# Reshaping a minibinder against a cyclic phosphodiesterase-like protein

The starting design was an 80-residue minibinder with an N-terminal helix followed by β-strands, and it had no convincing placement on its target, a cyclic phosphodiesterase-like protein from Nitzschia inconspicua. All structures and binding outcomes here were computed rather than measured.

Target sequence: MASQMETISTTTTVSKHSQQRLPPNTQLSLWLVPPEPQRTTLQSEIDRLAKQYGGPTFPPHVTLMGRIEVTTLQEQQLVIDRLHSAIRRRQQQQQPGSIKCRFESFLTFPQCWNQALIAEMEQTPDLIELCDLVRQAVGQTQSGWKFPSPSNVPHLSLFYGTEDSVPAITDISTVLLPLSFDAHKMEVYRLQTGLEYVPTWERMATIDLCYHDDDNSNINCKNSIGSS

Starting binder: MEAVIEKTRKFFANLDPENIYDVKIKSIEDKGDGIYDVIVLAYSKKDGSRYLTEYTTTVKPMPEGRLLYNLPSSVEKKLN

A model of the two together, with the target as the first chain:
Amino acid sequence: MASQMETISTTTTVSKHSQQRLPPNTQLSLWLVPPEPQRTTLQSEIDRLAKQYGGPTFPPHVTLMGRIEVTTLQEQQLVIDRLHSAIRRRQQQQQPGSIKCRFESFLTFPQCWNQALIAEMEQTPDLIELCDLVRQAVGQTQSGWKFPSPSNVPHLSLFYGTEDSVPAITDISTVLLPLSFDAHKMEVYRLQTGLEYVPTWERMATIDLCYHDDDNSNINCKNSIGSS
Amino acid sequence: MEAVIEKTRKFFANLDPENIYDVKIKSIEDKGDGIYDVIVLAYSKKDGSRYLTEYTTTVKPMPEGRLLYNLPSSVEKKLN
């Protein structure tokens, strides 16, 4: 009869992780982000429009997938892990590292606060394939480009606002965009839906699309293989 | 004008690329200040039926050959 036979009343600390609930209506959004110098140029235009028409500022991005609902930190981490695995497999299959995002045209949706003014992206095969890859990895939403928007295309938002704050389209005399940018990274953002929550949006992860070390990304990405 | 027509055809085709199979510009009129009134015909096929959607919008040219569209209004008609 060993006196050590029963020391355990299990103190389970596992329930601490199951108690890490997120606020209601928490979503993840997956973004391609512009590198410098295009990021600064795009940020300046976003900031200018926000000041001119009365809206929040936000980071420039192209949404690959949105409305990924999560209720716990464990669910959030599962999504991030699946995305890392999917991108690693893409790299092992020698897919292109970076994604070229080309701006095509603008569209205003005055009654859609998060697409009040957008710039649409050219639907290249590489961009579409990446969108499909991440949707399959996450598995929560149906295929397609329709986030809460009539637009069925990838886009970069330039202005968020209520229907009261969206000006007549004819009042926008200029918007200066670069011709394109090469996205080397995906970012995972955690957000709650609503114009009032935009300042609280928070990056949860960064996923490198390139084959090589980030310290050498501008040398080691496939787009650095020049014509010689 | 030709660049506006081509870009506008592409824009409307991309609204639903799986179902829209043809897009034609019915009319395009310069209303002044470089703003155009545009009527677009989009032909689609869904669930074995064909549809014609007539879109009405305005188009404003922006720098570097880009176009700005207002949210189109539309009327749809089933063809068969």

Every change was made in the binder; residues numbered above 100 belong to the target.

## Variant 1

Together, p.Leu15Phe, p.Lys46Tyr, p.Leu67Ser and p.Asn70Arg were predicted to improve binding. A defined complex appeared, with binder Phe15, on the helix, against target Pro148 and Pro150, and Tyr46, on strand 2, against Lys146, Phe147 and Pro148. Aromatic rings generally suit such proline-rich surfaces. On strand 4, Ser67 paired with the backbone of target Phe106, while Arg70 only grazed the surface. No change could be credited alone, and all four were carried forward.

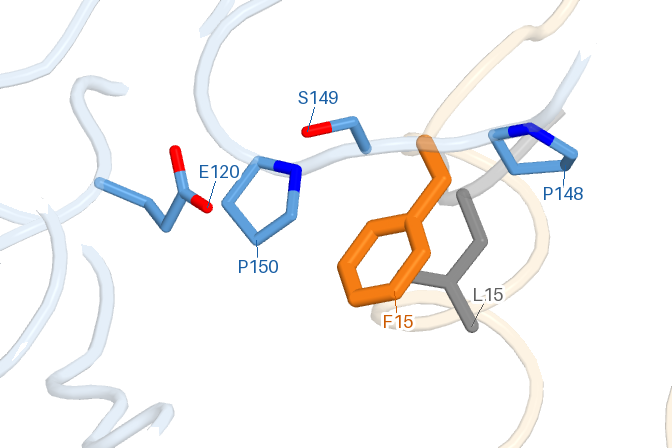
The p.Leu15Phe site, with the old side chain gray, the new one orange, and target residues including Pro148 and Pro150 blue. The close-ups each come from a single predicted structure, whose polar contacts are dashed; only those that persist from model to model count as bonds in the text.

## Variant 2

The verdict on p.Met62Asp, p.Ser67Gln, p.Leu68Val and p.Tyr69Ser was that predicted binding deteriorated sharply. Binder Met62 and Leu68 had covered target Phe106, while Ser67 and Tyr69 hydrogen-bonded to that strand's backbone. No reliable complex remained, perhaps because added charge and smaller side chains suited this hydrophobic patch poorly.

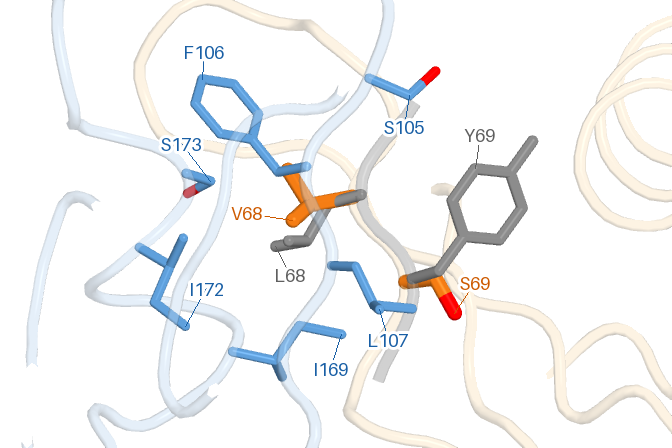
Changes p.Leu68Val and p.Tyr69Ser overlaid on the earlier pose, near target Phe106 and Leu107.

## Variant 3

With p.Thr58Phe, p.Leu68Val, p.Arg70Tyr and p.Glu76Val, modelled affinity seemed far lower than for the best design so far. Binder Thr58 and Leu68 had both met target Ile169, and Glu76 had lain against Phe147. The placement became uncertain; shortening Leu68 was again one suspect among several.

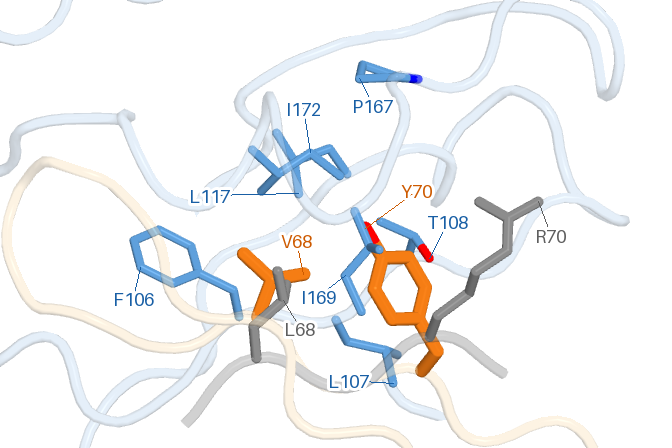
Changes p.Leu68Val and p.Arg70Tyr overlaid on the earlier pose, near target Phe106 and Ile169.

## Variant 4

Carrying p.Phe15Arg, p.Tyr46Met, p.Leu71Arg and p.Ser73Arg, the binder was expected to attach less firmly. It no longer docked convincingly. Arginine was plausibly a poor substitute where Phe15 had met the target's prolines and Leu71 had met the nonpolar Leu107 and Phe109.

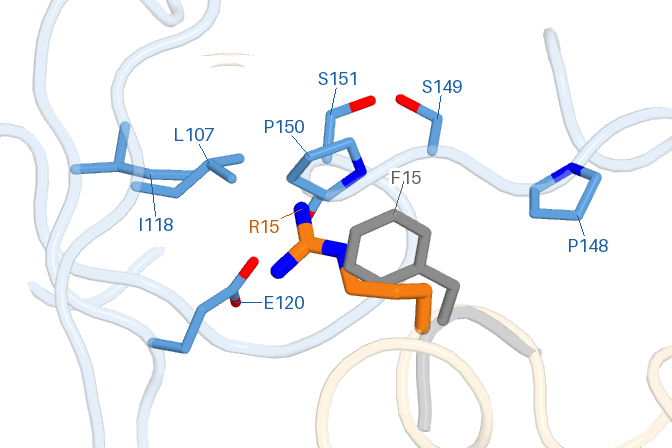
Change p.Phe15Arg overlaid on the earlier pose, near target Pro148 and Pro150.

## Variant 5

For predicted binding, p.Met62Leu with p.Arg66Tyr was strongly detrimental. Binder Met62 had touched target Phe106 and Ser173, and Arg66 had hydrogen-bonded to the backbones of Phe103 and Pro178. Tyrosine cannot bridge carbonyls as arginine does, which may explain why no clear pose survived.

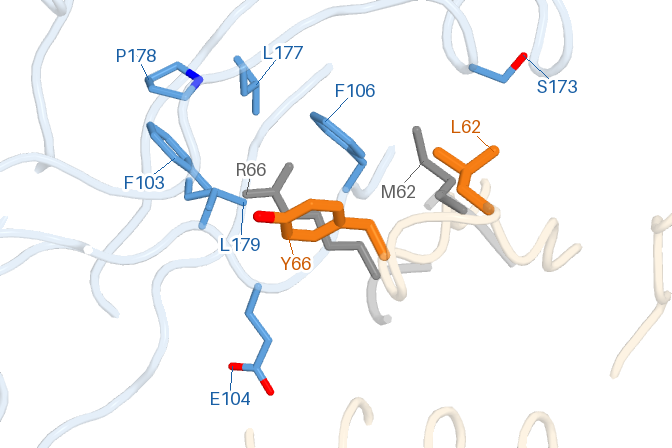
Changes p.Arg66Tyr and p.Met62Leu overlaid on the earlier pose, near target Phe103, Phe106 and Pro178.

## Variant 6

The p.Arg66Tyr and p.Leu68Ala changes badly hurt computed binding. They removed both the arginine's hydrogen-bond donors and the leucine bulk that had reached target Phe106, Ile169 and Ile172. Either loss could have left the binder without a settled position.

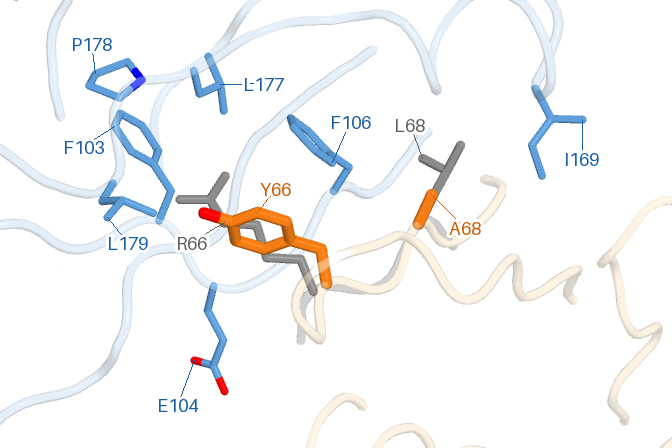
Changes p.Arg66Tyr and p.Leu68Ala overlaid on the earlier pose, near target Phe103 and Phe106.

## Variant 7

Combining p.Asn14Phe and p.Ser67Leu was predicted to impair binding severely. Binder Asn14 and Ser67 had bonded to target Gln123 and Phe106, respectively, through their own backbones. The replacements kept those atoms, so the contacts did not explain the loss of a defined complex.

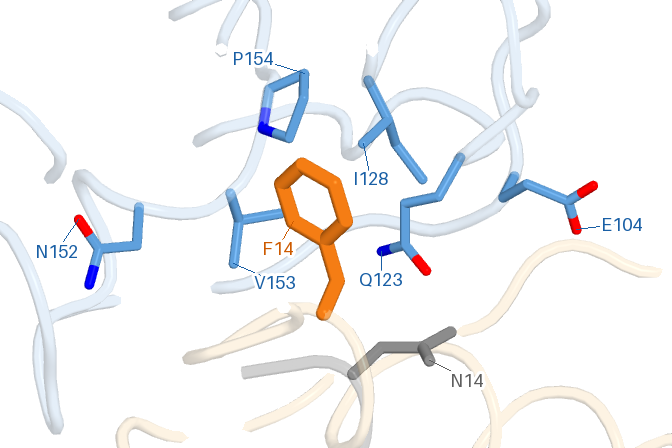
The p.Asn14Phe site, with target Gln123, Asn152 and Val153.

## Variant 8

For p.Tyr46Lys, p.Ser67Leu, p.Leu68Arg and p.Arg70Phe, the takeaway was a steep fall in predicted binding. No dependable pose emerged. Replacing binder Leu68 would have put charge among target Phe106, Ile169 and Ile172, a plausible penalty alongside losing the Tyr46 ring.

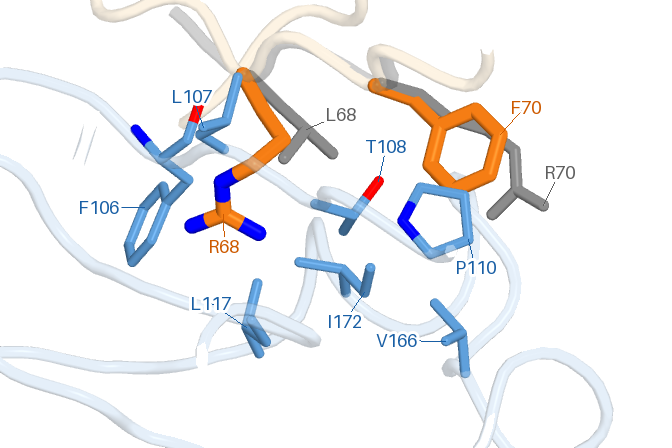
Changes p.Leu68Arg and p.Arg70Phe overlaid on the earlier pose, near target Phe106, Thr108 and Ile172.

## Variant 9

The p.Ile20Glu and p.Arg66Gly variant's computed affinity appeared far below that of the best design so far. Binder Ile20, in a loop, had rested on target Pro148. Making it charged, or deleting the Arg66 side chain and loosening strand 4 with glycine, could explain the unresolved docking.

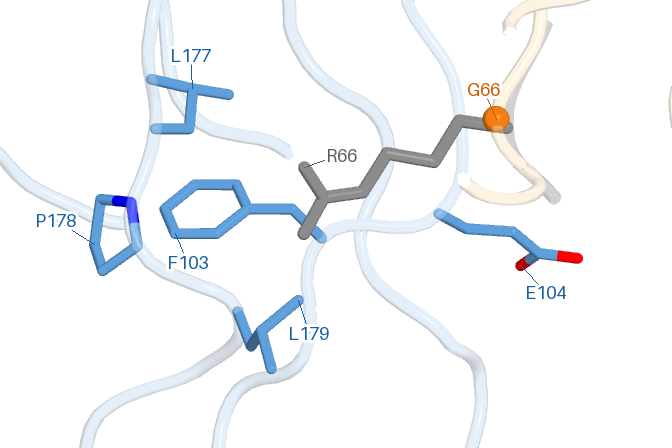
Change p.Arg66Gly overlaid on the earlier pose, near target Phe103 and Pro178.

## Variant 10

With p.Tyr46Lys and p.Met62Asp, the binder was predicted to hold much less firmly. Both put charges where side chains had packed, Tyr46 beside target Lys146 and Met62 on Phe106. Repulsion between the lysines was conceivable, but there was no trustworthy complex to inspect.

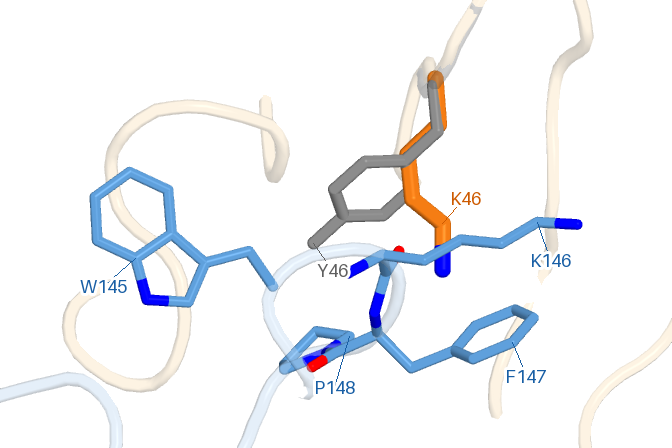
Change p.Tyr46Lys overlaid on the earlier pose, near target Lys146, Phe147 and Pro148.

## Variant 11

As far as modelled binding went, p.Phe15Leu with p.Glu64Asp was highly detrimental. Binder Glu64 had merely brushed target Leu179, whereas Phe15 had covered Pro148 and Pro150. Losing the ring seemed the likelier reason the pose became uncertain, though it was not tested alone.

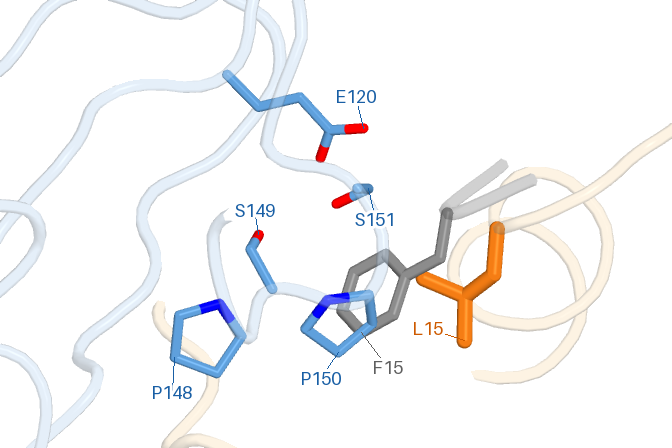
The p.Phe15Leu site, with target Pro148, Ser149 and Pro150.

## Variant 12

The p.Tyr46Glu and p.Met62His changes greatly hurt predicted binding. More polar side chains replaced those lying against target Phe147 and Phe106, and no credible placement remained. Both patches presumably preferred less polar partners.

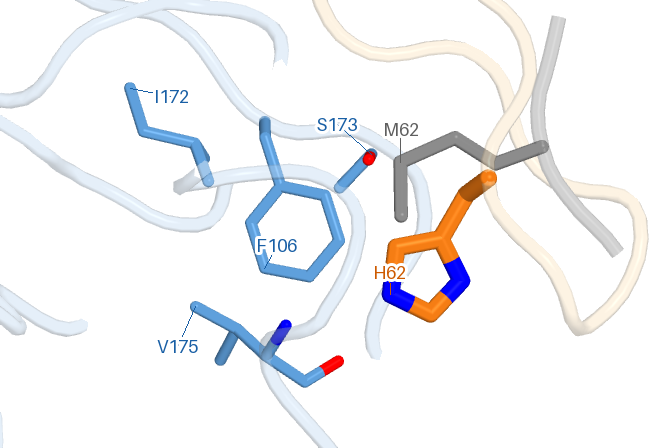
Change p.Met62His overlaid on the earlier pose, near target Phe106 and Ser173.

## Variant 13

Pairing p.Met62Leu with p.Ser74Val was predicted to improve binding. Binder Leu62 kept target Phe106 but gave up Ser173. Val74, hydrophobic and well suited to a strand, reached Phe109 and Phe147, where serine had made no lasting contact. Binder Ser67 gained a backbone hydrogen bond to Ser105, while Arg66 lost its bond to Pro178.

This became the best design so far. Its tolerance of Leu62 cast suspicion on Tyr66 in variant 5, although Val74 might have been compensating here.

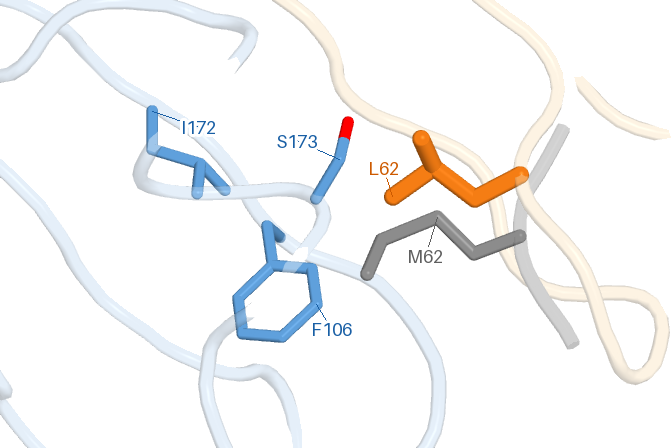
The p.Met62Leu site, with target Phe106, Ile172 and Ser173.

## Variant 14

The upshot of p.Pro17Thr, p.Glu64Phe, p.Pro72Tyr and p.Ser73Gln was much poorer predicted binding. Binder Phe64 found target Leu179, but the other new residues made no stable contact, and position 72 lost its backbone bond to Gln111. The binder shifted, moving Phe15 from Pro148 to Phe147 and breaking Asn14's bond to Gln123. The new packing apparently did not repay those losses.

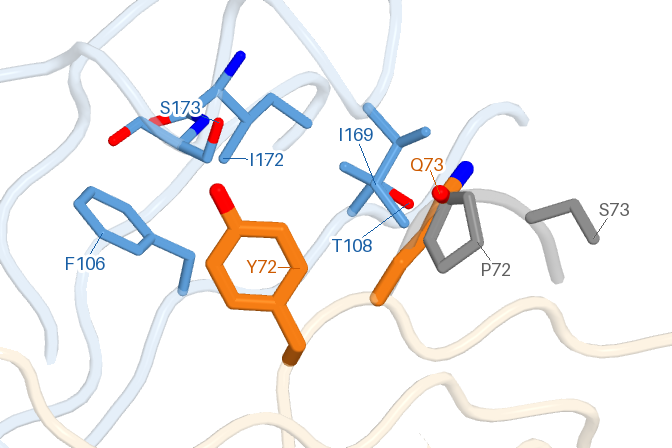
Changes p.Pro72Tyr and p.Ser73Gln, with the old binder overlaid on the new pose and target Phe106, Thr108 and Ile169 drawn.

## Variant 15

With p.Tyr55Trp and p.Glu76Ile, modelled affinity looked far lower than for the best design so far. Binder Trp55 and Ile76 still touched target Pro148 and Phe147, respectively, but the hydrogen bonds to those residues' backbones were gone. Packing seemed an inadequate substitute, even with Thr58 gaining contact with Ile169 and Arg66 regaining Pro178.

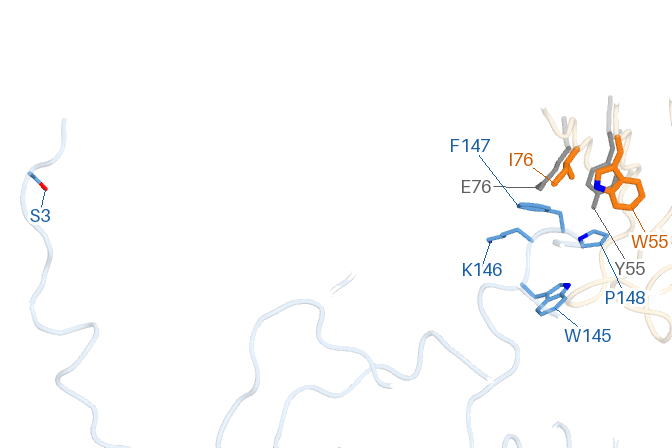
The p.Glu76Ile and p.Tyr55Trp sites, with target Phe147 and Pro148.

## Variant 16

Bearing p.Phe15Tyr, p.Tyr46Lys, p.Ser67Leu and p.Val74Ser, the binder was expected to attach far less firmly. It could not be placed reliably. Losing Val74's contact with target Phe109 and Phe147 may have contributed, as may adding a hydroxyl to the ring near Leu107 and Pro150.

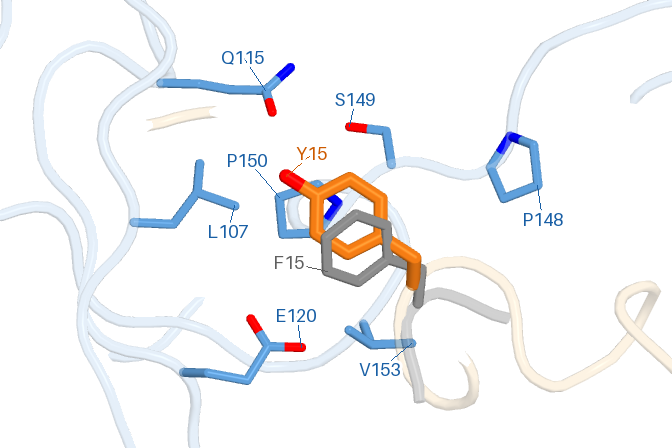
Change p.Phe15Tyr overlaid on the earlier pose, near target Leu107, Pro148 and Pro150.

## Variant 17

For computed binding, p.Ile35Thr with p.Pro72Lys was strongly beneficial. Binder loop residue 35 had no persistent target contact before or after, and Lys72 kept proline's backbone bond to Gln111, so local contacts did not explain the gain. Elsewhere, binder Lys60 gained a salt bridge to Asp171 and a hydrogen bond to the Thr170 backbone, and Leu62 reached Ile172. Removing proline may have relaxed strand 4. Both changes were kept.

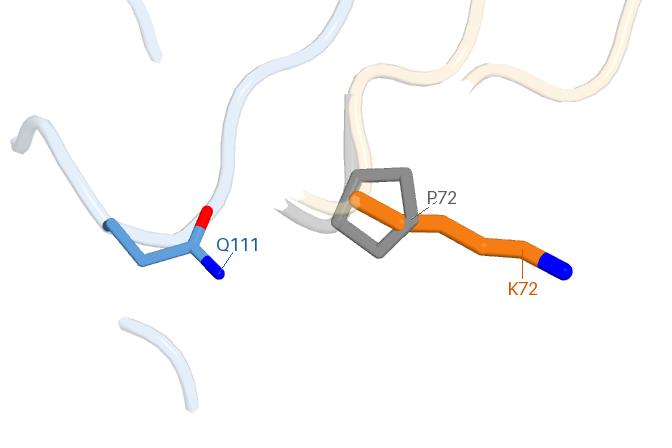
The p.Pro72Lys site, with target Gln111.

## Variant 18

The p.Phe15Tyr and p.Tyr55Phe changes hurt predicted binding. Binder Tyr15 moved from target Ser149 and Pro150 to Phe147 and Pro148 and hydrogen-bonded to Gln115. Phe55 touched Phe147 but lacked the hydroxyl for bonding to Pro148's backbone. New salt bridges, from Glu18 to Arg135 and Glu76 to Lys146, apparently did not offset this and the contacts lost by Asn14, Ile20 and Arg70.

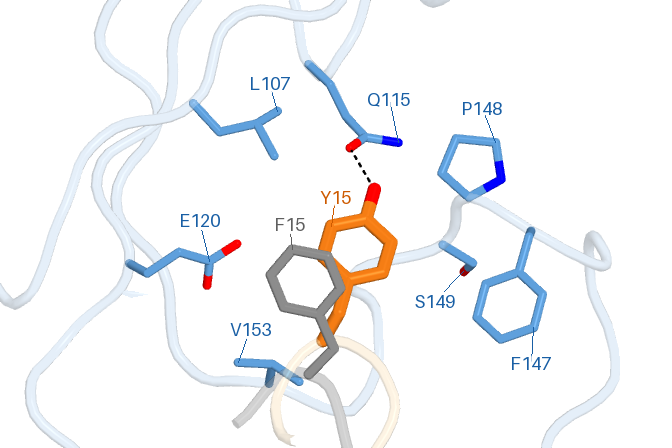
The p.Phe15Tyr site, with target Gln115, Phe147 and Pro148.

## The final design and what the target favored

Variant 17 was best overall, with a confidently modelled interface and far better predicted binding than the start. It carried p.Leu15Phe, p.Ile35Thr, p.Lys46Tyr, p.Met62Leu, p.Leu67Ser, p.Asn70Arg, p.Pro72Lys and p.Ser74Val.

Final binder: MEAVIEKTRKFFANFDPENIYDVKIKSIEDKGDGTYDVIVLAYSKYDGSRYLTEYTTTVKPLPEGRSLYRLKSVVEKKLN

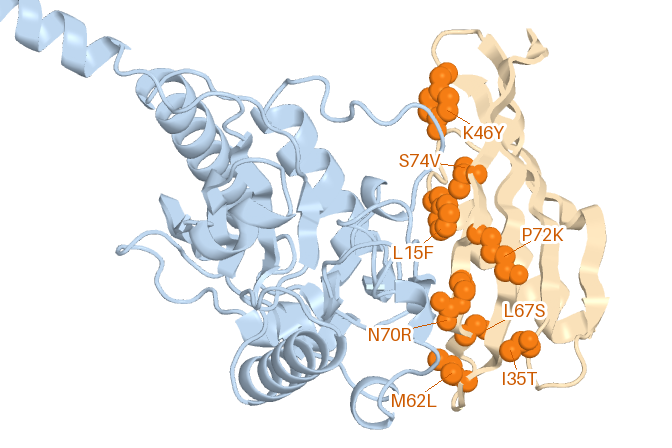
The final complex, with the target pale blue, the binder pale orange, and side chains differing from the start as orange spheres.

The predictions favored a binder strand whose residues 67, 69 and 71 paired with the backbone of target Phe106 and Thr108. Hydrophobic side chains flanked it: Leu62 and Leu68 against Phe106 and Ile172, and Leu71 and Val74 against Phe109. The target's Pro148–Pro150 loop was best met by binder Phe15, Ile20 and the hydroxyl of Tyr55. Basic residues supplied polar anchors, Arg66 and Arg70 to target backbone and Lys60 to Asp171. Serine at 67 and lysine at 72 were also favored, as was tyrosine at 46, although its contacts had faded by the end.

The predictions argued against shrinking or charging position 68, making 62 polar, replacing Phe15 or Arg66, and trading polar groups at 55 and 76 for packing alone. Because changes always came in groups, each single-position preference remained an inference.